The target is the Ada DNA repair metal-binding domain-containing protein from Pontibacterium.

Target sequence: MPSIQEMREAVKKRDASMDGLFFYGVVTTGIVCKPSCSSRSAKPENLRFFADMEAASIVGFRPCKRCQPA

Starting minibinder sequence: GSFFEIKNLEDIREALQELYRRIERSDMPPDVKSRALSALRNLLAKEEPYRYRDLIAAFRILRENADYFSDDIKDFFRILAINAFSIVLKENQ

Co-folded model of the target and the binder:
């Protein structure tokens, strides 16, 4: 499992090698994505990280239709 | 509203106890209340630090029954869950 800082870097770089290791939600949109997603440009403070999609779903995030993280 | 600040593992336990009290005092159907309280009791019985898996197991049950929660309980649950997942994810590093 990457550190929180590594997760932030992976999202900024859209690093596909991290896909499946973690997911990120954007609090301003309510959408959860995989690290490689090209659809999101969000400030770091608006990101929330999850180990799996069920955690994201429990807290009310919906899956991105473009990157299809589930 | 809720003024609970959840910054660390100790705060998670206190917030779980507060959620338990709010559900216990609520008017939801007895079988729903029993399931929600049992899920919280099982999680509270675990040794800290809580595992991500244990949060999932308890919070899944709460989420499945959330249609019976008042807005206050729903909001508190969601704030608790997002912070708990974040803190426990950090602890697993």
């Amino acid at each position: 499992m990457p550190s929180i800082q590594e997760m932030r870097e992976a999202v900024k770089k859209r690093d596909a090698s991290m896909d499946g290791l973690f997911f990120y939600g954007v609090v301003t949109t309510g959408i959860v994505c995989k690290p490689s997603c090209s659809s999101r440009s969000a400030k770091p403070e608006n990101l929330r990280f999850f180990a799996d999609m069920e955690a994201a779903s429990i807290v009310g995030f919906r899956p991105c239709k473009r990157c299809q993280p589930a | 509203g809720s003024f609970f600040e959840i910054k660390n593992l100790e705060d998670i336990r206190e917030a779980l106890q507060e959620l338990y009290r709010r559900i216990e005092r609520s008017d939801m159907p007895p079988d729903v209340k029993s399931r929600a309280l049992s899920a919280l009791r099982n999680l509270l019985a675990k040794e800290e630090p809580y595992r991500y898996r244990d949060l999932i197991a308890a919070f899944r049950i709460l989420r499945e029954n959330a249609d019976y929660f008042s807005d206050d309980i729903k909001d508190f649950f969601r704030i608790l869950a997002i912070n708990a997942f974040s803190i426990v994810l950090k602890e697993n590093q």

All structures and binding outcomes described here are computed predictions, and none has been measured.

## Round 1: S86E

The mutation S86E falls in the binder's fourth helix, where the serine makes no lasting contact with the target.

The variant is a better predicted binder than the starting design and becomes the baseline. E86 forms a hydrogen bond to the backbone of target F49, a strand residue. The longer side chain probably lets a hydrogen-bond acceptor reach a backbone group too distant for serine.

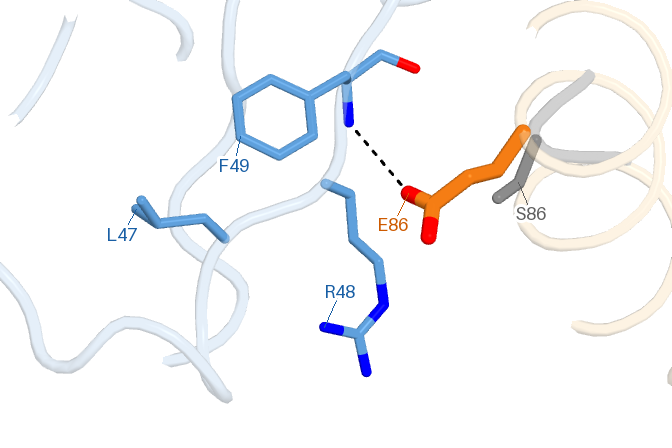
S86E beside target L47, R48 and F49, with the old side chain in gray, the new one in orange and the target's residues in blue. Throughout, dashed lines are the polar contacts of just the one model drawn; the discussion ignores those that don't recur across predictions.

## Round 2: D71P

D71P replaces an aspartate of the binder's fourth helix that lies away from the target.

Predicted affinity is essentially unchanged, and the mutation is not kept. P71 is also out of contact. Proline often disrupts helices, but this position appears to accommodate it.

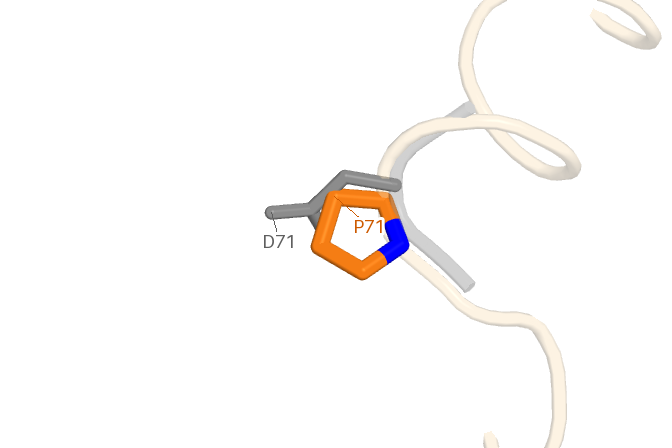
D71P, with no target residue near enough to draw.

## Round 3: I56V

In the binder's third helix, I56 rests against E54, A55 and I58 of a target helix. I56V shortens it by one carbon.

The variant ranks level with the baseline, so isoleucine stays. V56 retains only the contact with E54, which suggests that the reach to A55 and I58 from this position contributes little.

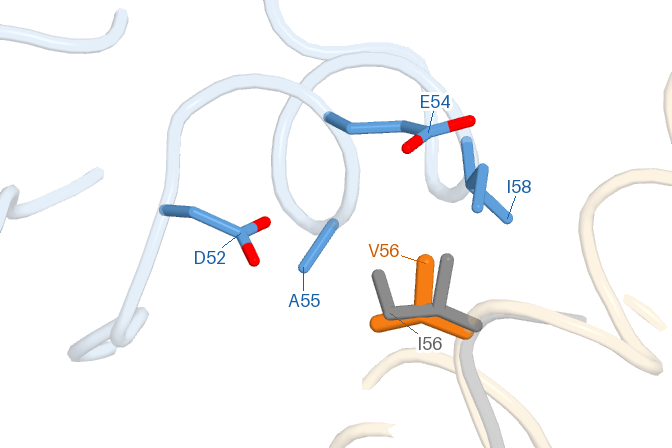
I56V with target D52, E54, A55 and I58.

## Round 4: L9P, A36I, I73L

L9P, A36I and I73L alter the binder's first, second and fourth helices, respectively. None of the original residues engages the target.

The set has no appreciable effect on predicted affinity and is dropped. The new side chains also stay clear of the target. Elsewhere, binder I82 loses target F61, and binder E86 loses its hydrogen bond to F49. The unchanged ranking cautions against treating any one modelled bond as indispensable.

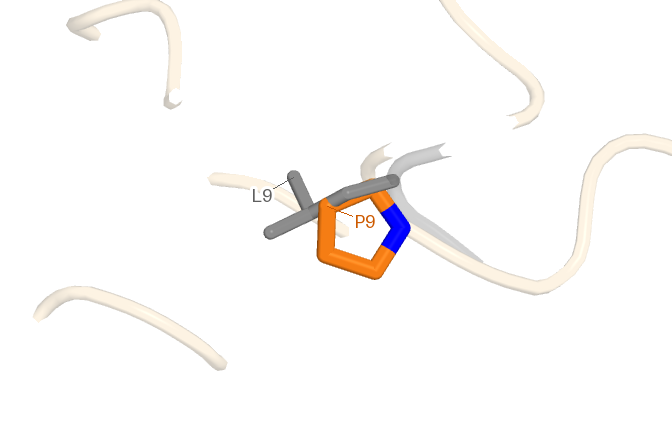
L9P, with no target residue within drawing range.

## Round 5: F59I, F85N, K90S

F59I changes a third-helix residue that leans on target I58. In the fourth helix, F85N replaces a ring lying against target F50, A55, I58 and V59, while K90S shortens a lysine that touches target I4.

Predicted affinity decreases sharply, and the baseline stands. I59 still meets I58, but S90 only grazes I4. N85 hydrogen-bonds to the F49 backbone and keeps F50 and V59, giving up A55 and I58. Binder Y52 loses its hold on target A51 and A55, while binder R60 gains contact with I58 and binder R63 bonds to the backbone of I58 and V59.

The added hydrogen bonds do not rescue the design. A small polar amide is plausibly a poor substitute for a ring on this hydrophobic patch, although the three mutations cannot be judged separately.

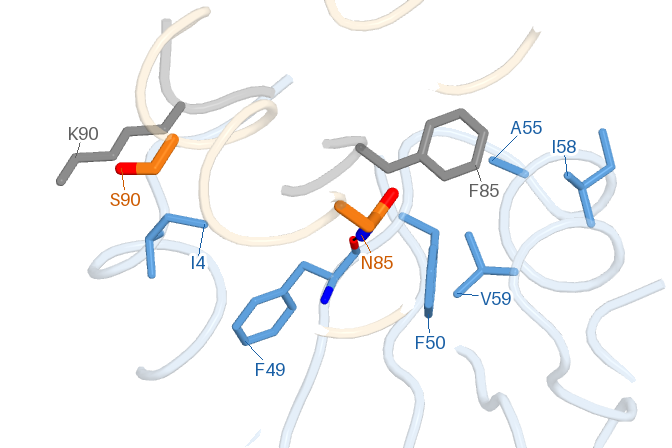
F85N and K90S with target I4, F49, F50, A55, I58 and V59.

## Round 6: Y52F, R63Y, A81G

Y52F removes the hydroxyl from a third-helix tyrosine that hydrogen-bonds to the backbone of target A51 and sits against A51 and A55. R63Y, in the same helix, replaces an arginine touching target I58. A81G trims a fourth-helix alanine that brushes target V59.

This variant ranks far worse and is discarded. It cannot be placed reliably on the target, so there are no new contacts to interpret. Loss of the hydroxyl, a bulky ring at 63 and a helix loosened by glycine are all possible causes.

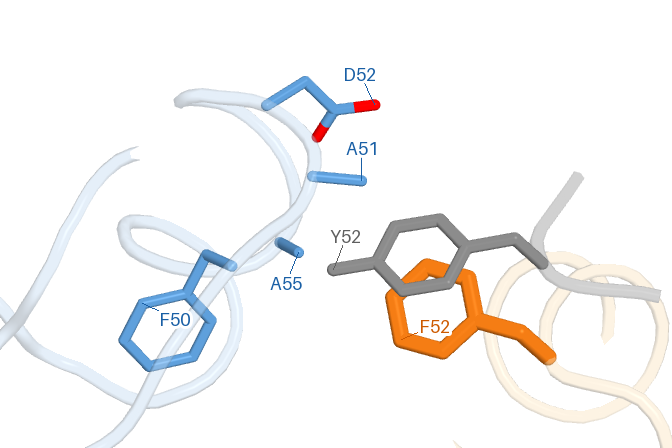
Y52F with target F50, A51, D52 and A55.

## Round 7: F85L, E86Q, K90N

F85L, E86Q and K90N all lie in the binder's fourth helix. In the baseline, F85 covers target F50, A55, I58 and V59, E86 bonds to the F49 backbone, and K90 touches I4.

The combination is expected to reduce affinity and is not adopted. Q86 preserves the backbone bond and adds contact with target R48, and N90 still reaches I4. L85, however, only skims A55 and V59. Binder A81 settles against V59, while binder I56 and F59 lose target E54 and I58, respectively. The thinner packing at 85 is the likeliest cause, though this round does not isolate it.

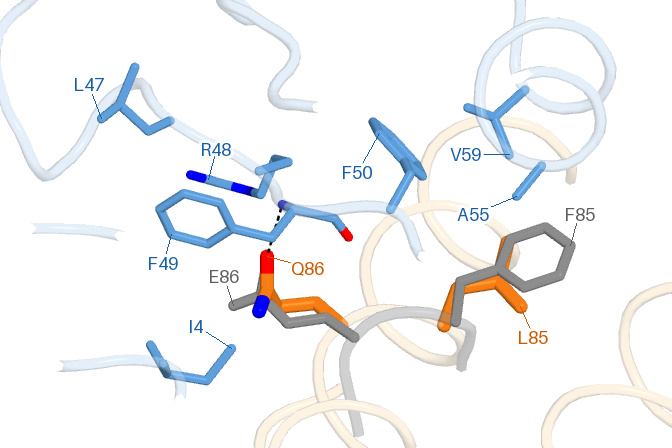
F85L and E86Q with target I4, L47, R48, F49, F50, A55 and V59.

## Round 8: A45G

A45G removes a methyl group from the binder's second helix, at a position outside the interface.

The ranking holds steady, and the baseline keeps its alanine. G45 makes no contact either, and any cost to helix stability does not show in the predicted binding.

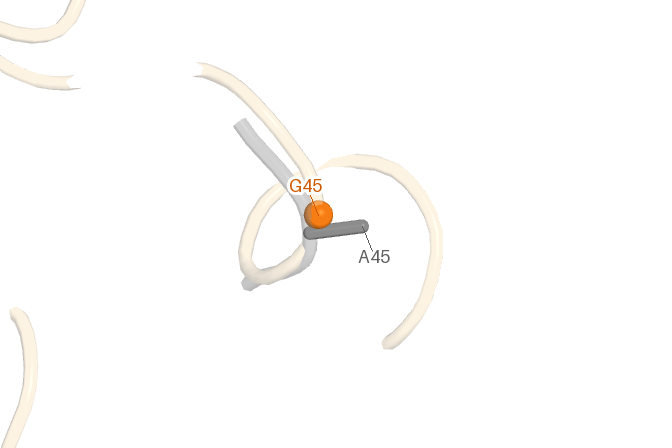
A45G, with no target residue close enough to appear.

## Round 9: A57I, F76L, I82L

A57I in the binder's third helix and F76L in its fourth change residues that do not engage the target. I82L, also in the fourth, changes one that nestles against target R48, V59 and F61.

Predicted affinity increases, and all three mutations enter the baseline. L82 keeps the isoleucine's partners and also reaches target V27, in a loop. Neighboring binder N83 gains a hydrogen bond to R48, while binder L89 lets go of target M1 and F49.

Leucine branches farther from the backbone than isoleucine, which may suit this largely hydrophobic site. I57 and L76 remain out of contact but could adjust how the helices sit together, so the gain belongs to the set.

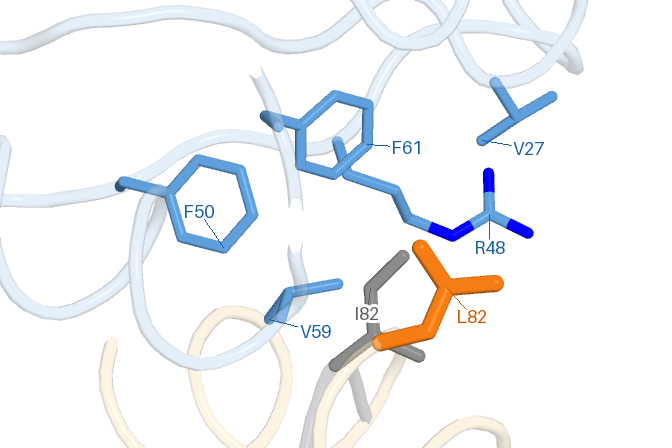
I82L with target V27, R48, F50, V59 and F61.

## Round 10: F85L

F85L is now made alone, replacing the binder ring that spans target F50, A55, I58 and V59.

The result is a much poorer predicted binder, and phenylalanine is retained. L85 contacts only A55. Binder I56 trades target E54 for I58, binder L89 regains M1 and F49, and binder N83 loses its bond to R48.

Hydrophobicity alone is evidently not enough here. The broad ring probably bridges the target's strand and helix in a way the smaller leucine cannot, a reading that also fits rounds 5 and 7.

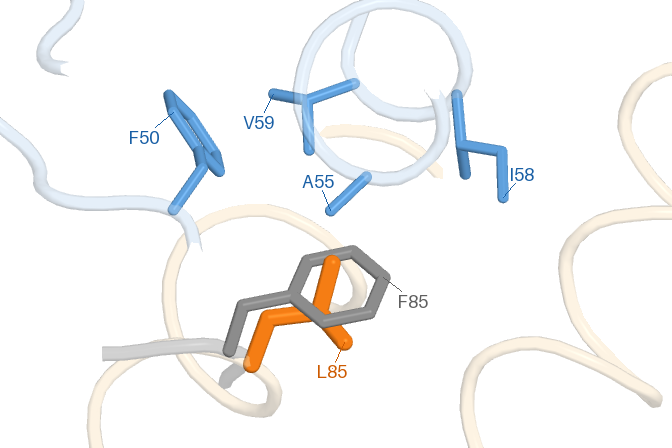
F85L with target F50, A55, I58 and V59.

## Round 11: G1N, A45G, E48L

G1N changes the binder's N-terminus, A45G its second helix and E48L a loop. All three original residues lie off the interface.

The variant ranks about the same as the baseline and is set aside. None of the replacements reaches the target. Binder R78 gains a hydrogen bond to the backbone of target V59, with no evident benefit.

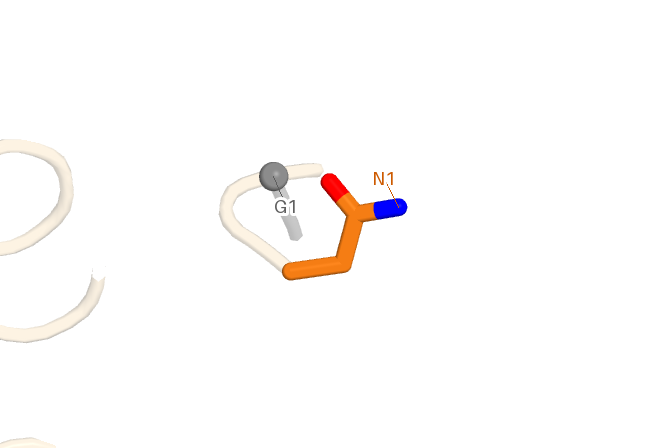
G1N, with no target residue nearby to draw.

## Round 12: Y20V

Y20V exchanges a large aromatic residue for a small branched one in the binder's first helix. The tyrosine has no stable partner on the target.

No clear change in affinity is predicted, and Y20 stays. V20 is likewise out of contact. The bond from binder R78 to the target V59 backbone appears again, still without improving the ranking.

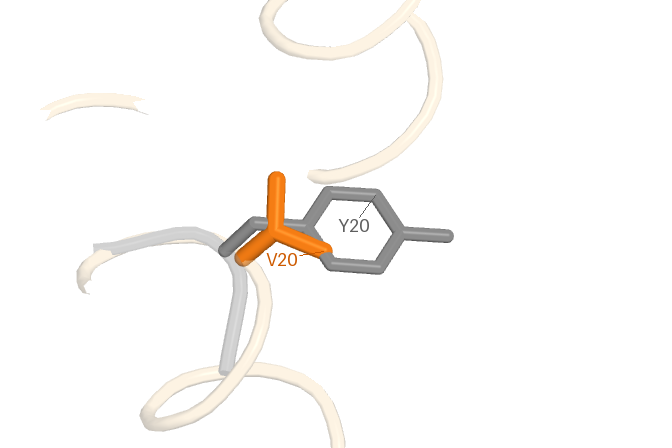
Y20V, with no target residue in range.

## Round 13: I56R, E86W, K90W

I56R puts a charge where the binder touches target E54 and A55. E86W replaces the glutamate bonded to the target F49 backbone, and K90W the lysine beside target I4.

Together they are expected to reduce affinity greatly, and none is carried forward. R56 forms salt bridges with target D52 and E54, W86 lies against I4, R48 and F49, and W90 meets I4. Binder A81 also gains V59. However, the backbone bond from 86 disappears, binder F59 loses target I58, and binder Q93 loses target S3.

The two bulky rings may crowd the region around I4 and shift the binder, but the contacts do not single out a cause.

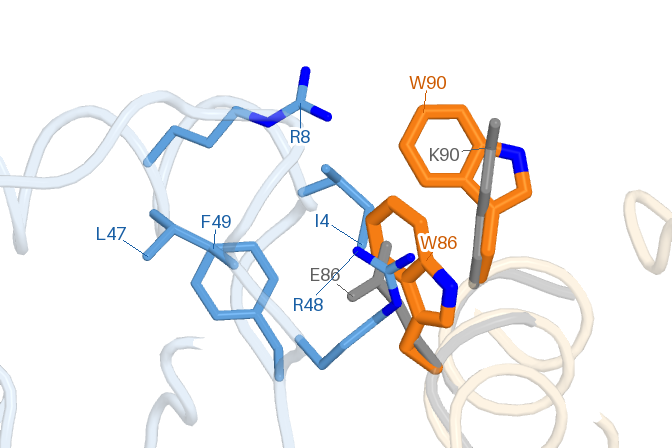
E86W and K90W with target I4, R8, L47, R48 and F49.

## Round 14: I23V

I23V shortens a residue in the binder's first helix that does not contact the target.

Predicted affinity stays where it was, as does the baseline. V23 is also away from the interface, and the binder seems to absorb this conservative change.

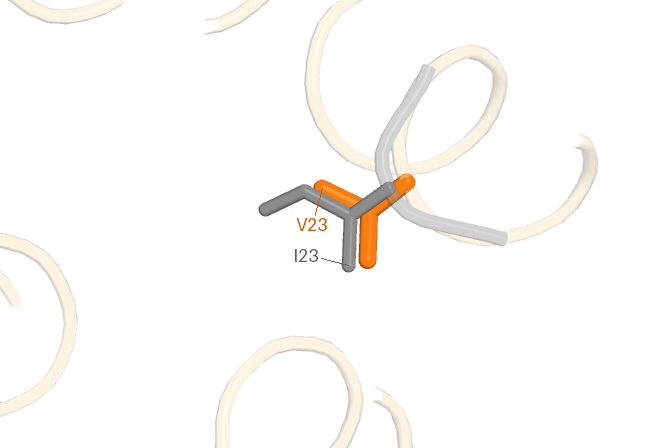
I23V, with no target residue close enough to show.

## Round 15: G1Q, A45G, E48L

G1Q, A45G and E48L revisit the noncontacting binder positions of round 11, with glutamine at the N-terminus.

The variant is neither a better nor a poorer predicted binder and is not kept. The new residues make no target contacts, consistent with these positions having little role in recognition.

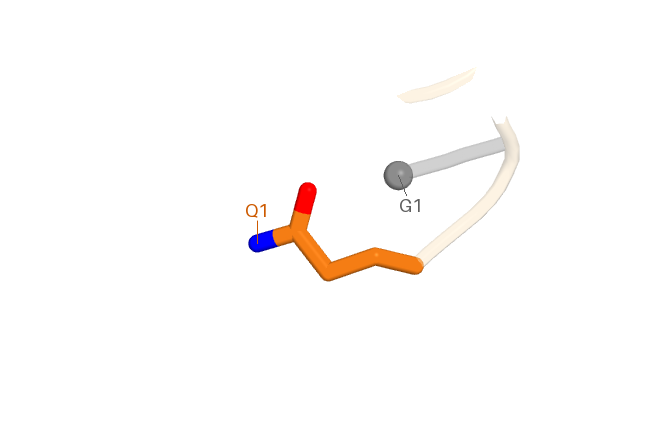
G1Q, with no target residue near enough to include.

## Round 16: F59I, F77K, L82W

F59I replaces a binder ring resting on target I58, and F77K puts a charge in place of a fourth-helix ring that only grazes I58. L82W enlarges the residue seated among target V27, R48, V59 and F61.

The design ranks far worse, leaving the baseline in place. No dependable bound arrangement emerges, so any explanation is tentative. Tryptophan may overfill the site at 82, or losing both phenylalanines may weaken the packing of the binder's helices.

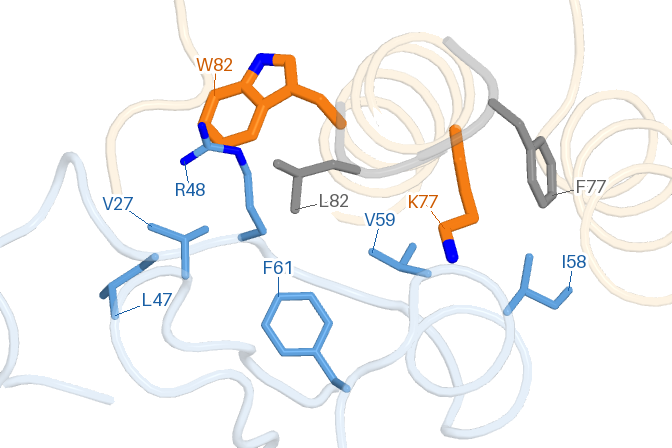
L82W and F77K, laid onto the baseline's pose, with target V27, L47, R48, I58, V59 and F61.

## What the target wants from a binder

The best design is the baseline from round 9, carrying A57I, F76L, I82L and S86E. It ranks far better than the starting design, and its interface is predicted with confidence.

Final sequence: GSFFEIKNLEDIREALQELYRRIERSDMPPDVKSRALSALRNLLAKEEPYRYRDLIIAFRILRENADYFSDDIKDLFRILALNAFEIVLKENQ

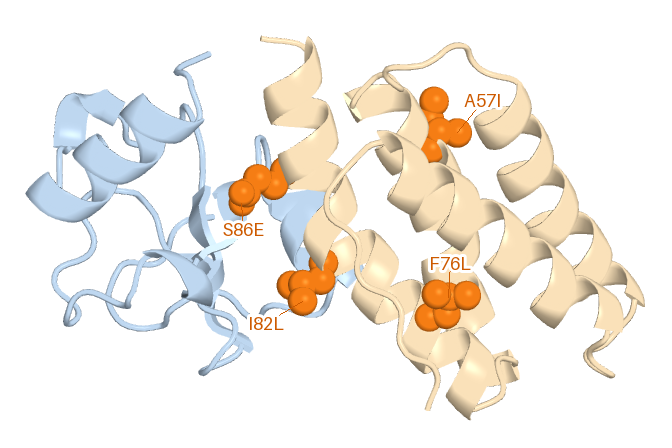
The final complex, with the target in pale blue, the binder in pale orange and the side chains that differ from the start as orange spheres.

The predictions favor an interface carried by the binder's third and fourth helices. The clearest preference is for phenylalanine at 85, covering target F50, A55, I58 and V59. At 86 they favor glutamate over serine, apparently for its reach to the F49 backbone. Leucine suits 82, among V27, R48, V59 and F61, with N83 bonding to R48, although leucine's benefit is seen only alongside A57I and F76L.

Around this center, binder Y52 bonds to the target A51 backbone, F59 and R63 lie against I58, and R60 forms a salt bridge with E54. Position 56 accepts isoleucine or valine. Toward the binder's C-terminus, L89 meets target M7, K90 meets I4, and Q93 bonds to the backbone of P2 and I4. Apart from 56, none of these positions is varied alone, so their individual importance is uncertain.

The predictions argue most firmly against shrinking F85. They also disfavor the combinations that make it polar, place tryptophan at 82 or at 86 and 90, or alter Y52, R63 and A81 together. Mutations confined to positions off the interface make little difference, and added hydrogen bonds or salt bridges do not raise predicted affinity in the variants that give up hydrophobic contact with target I58.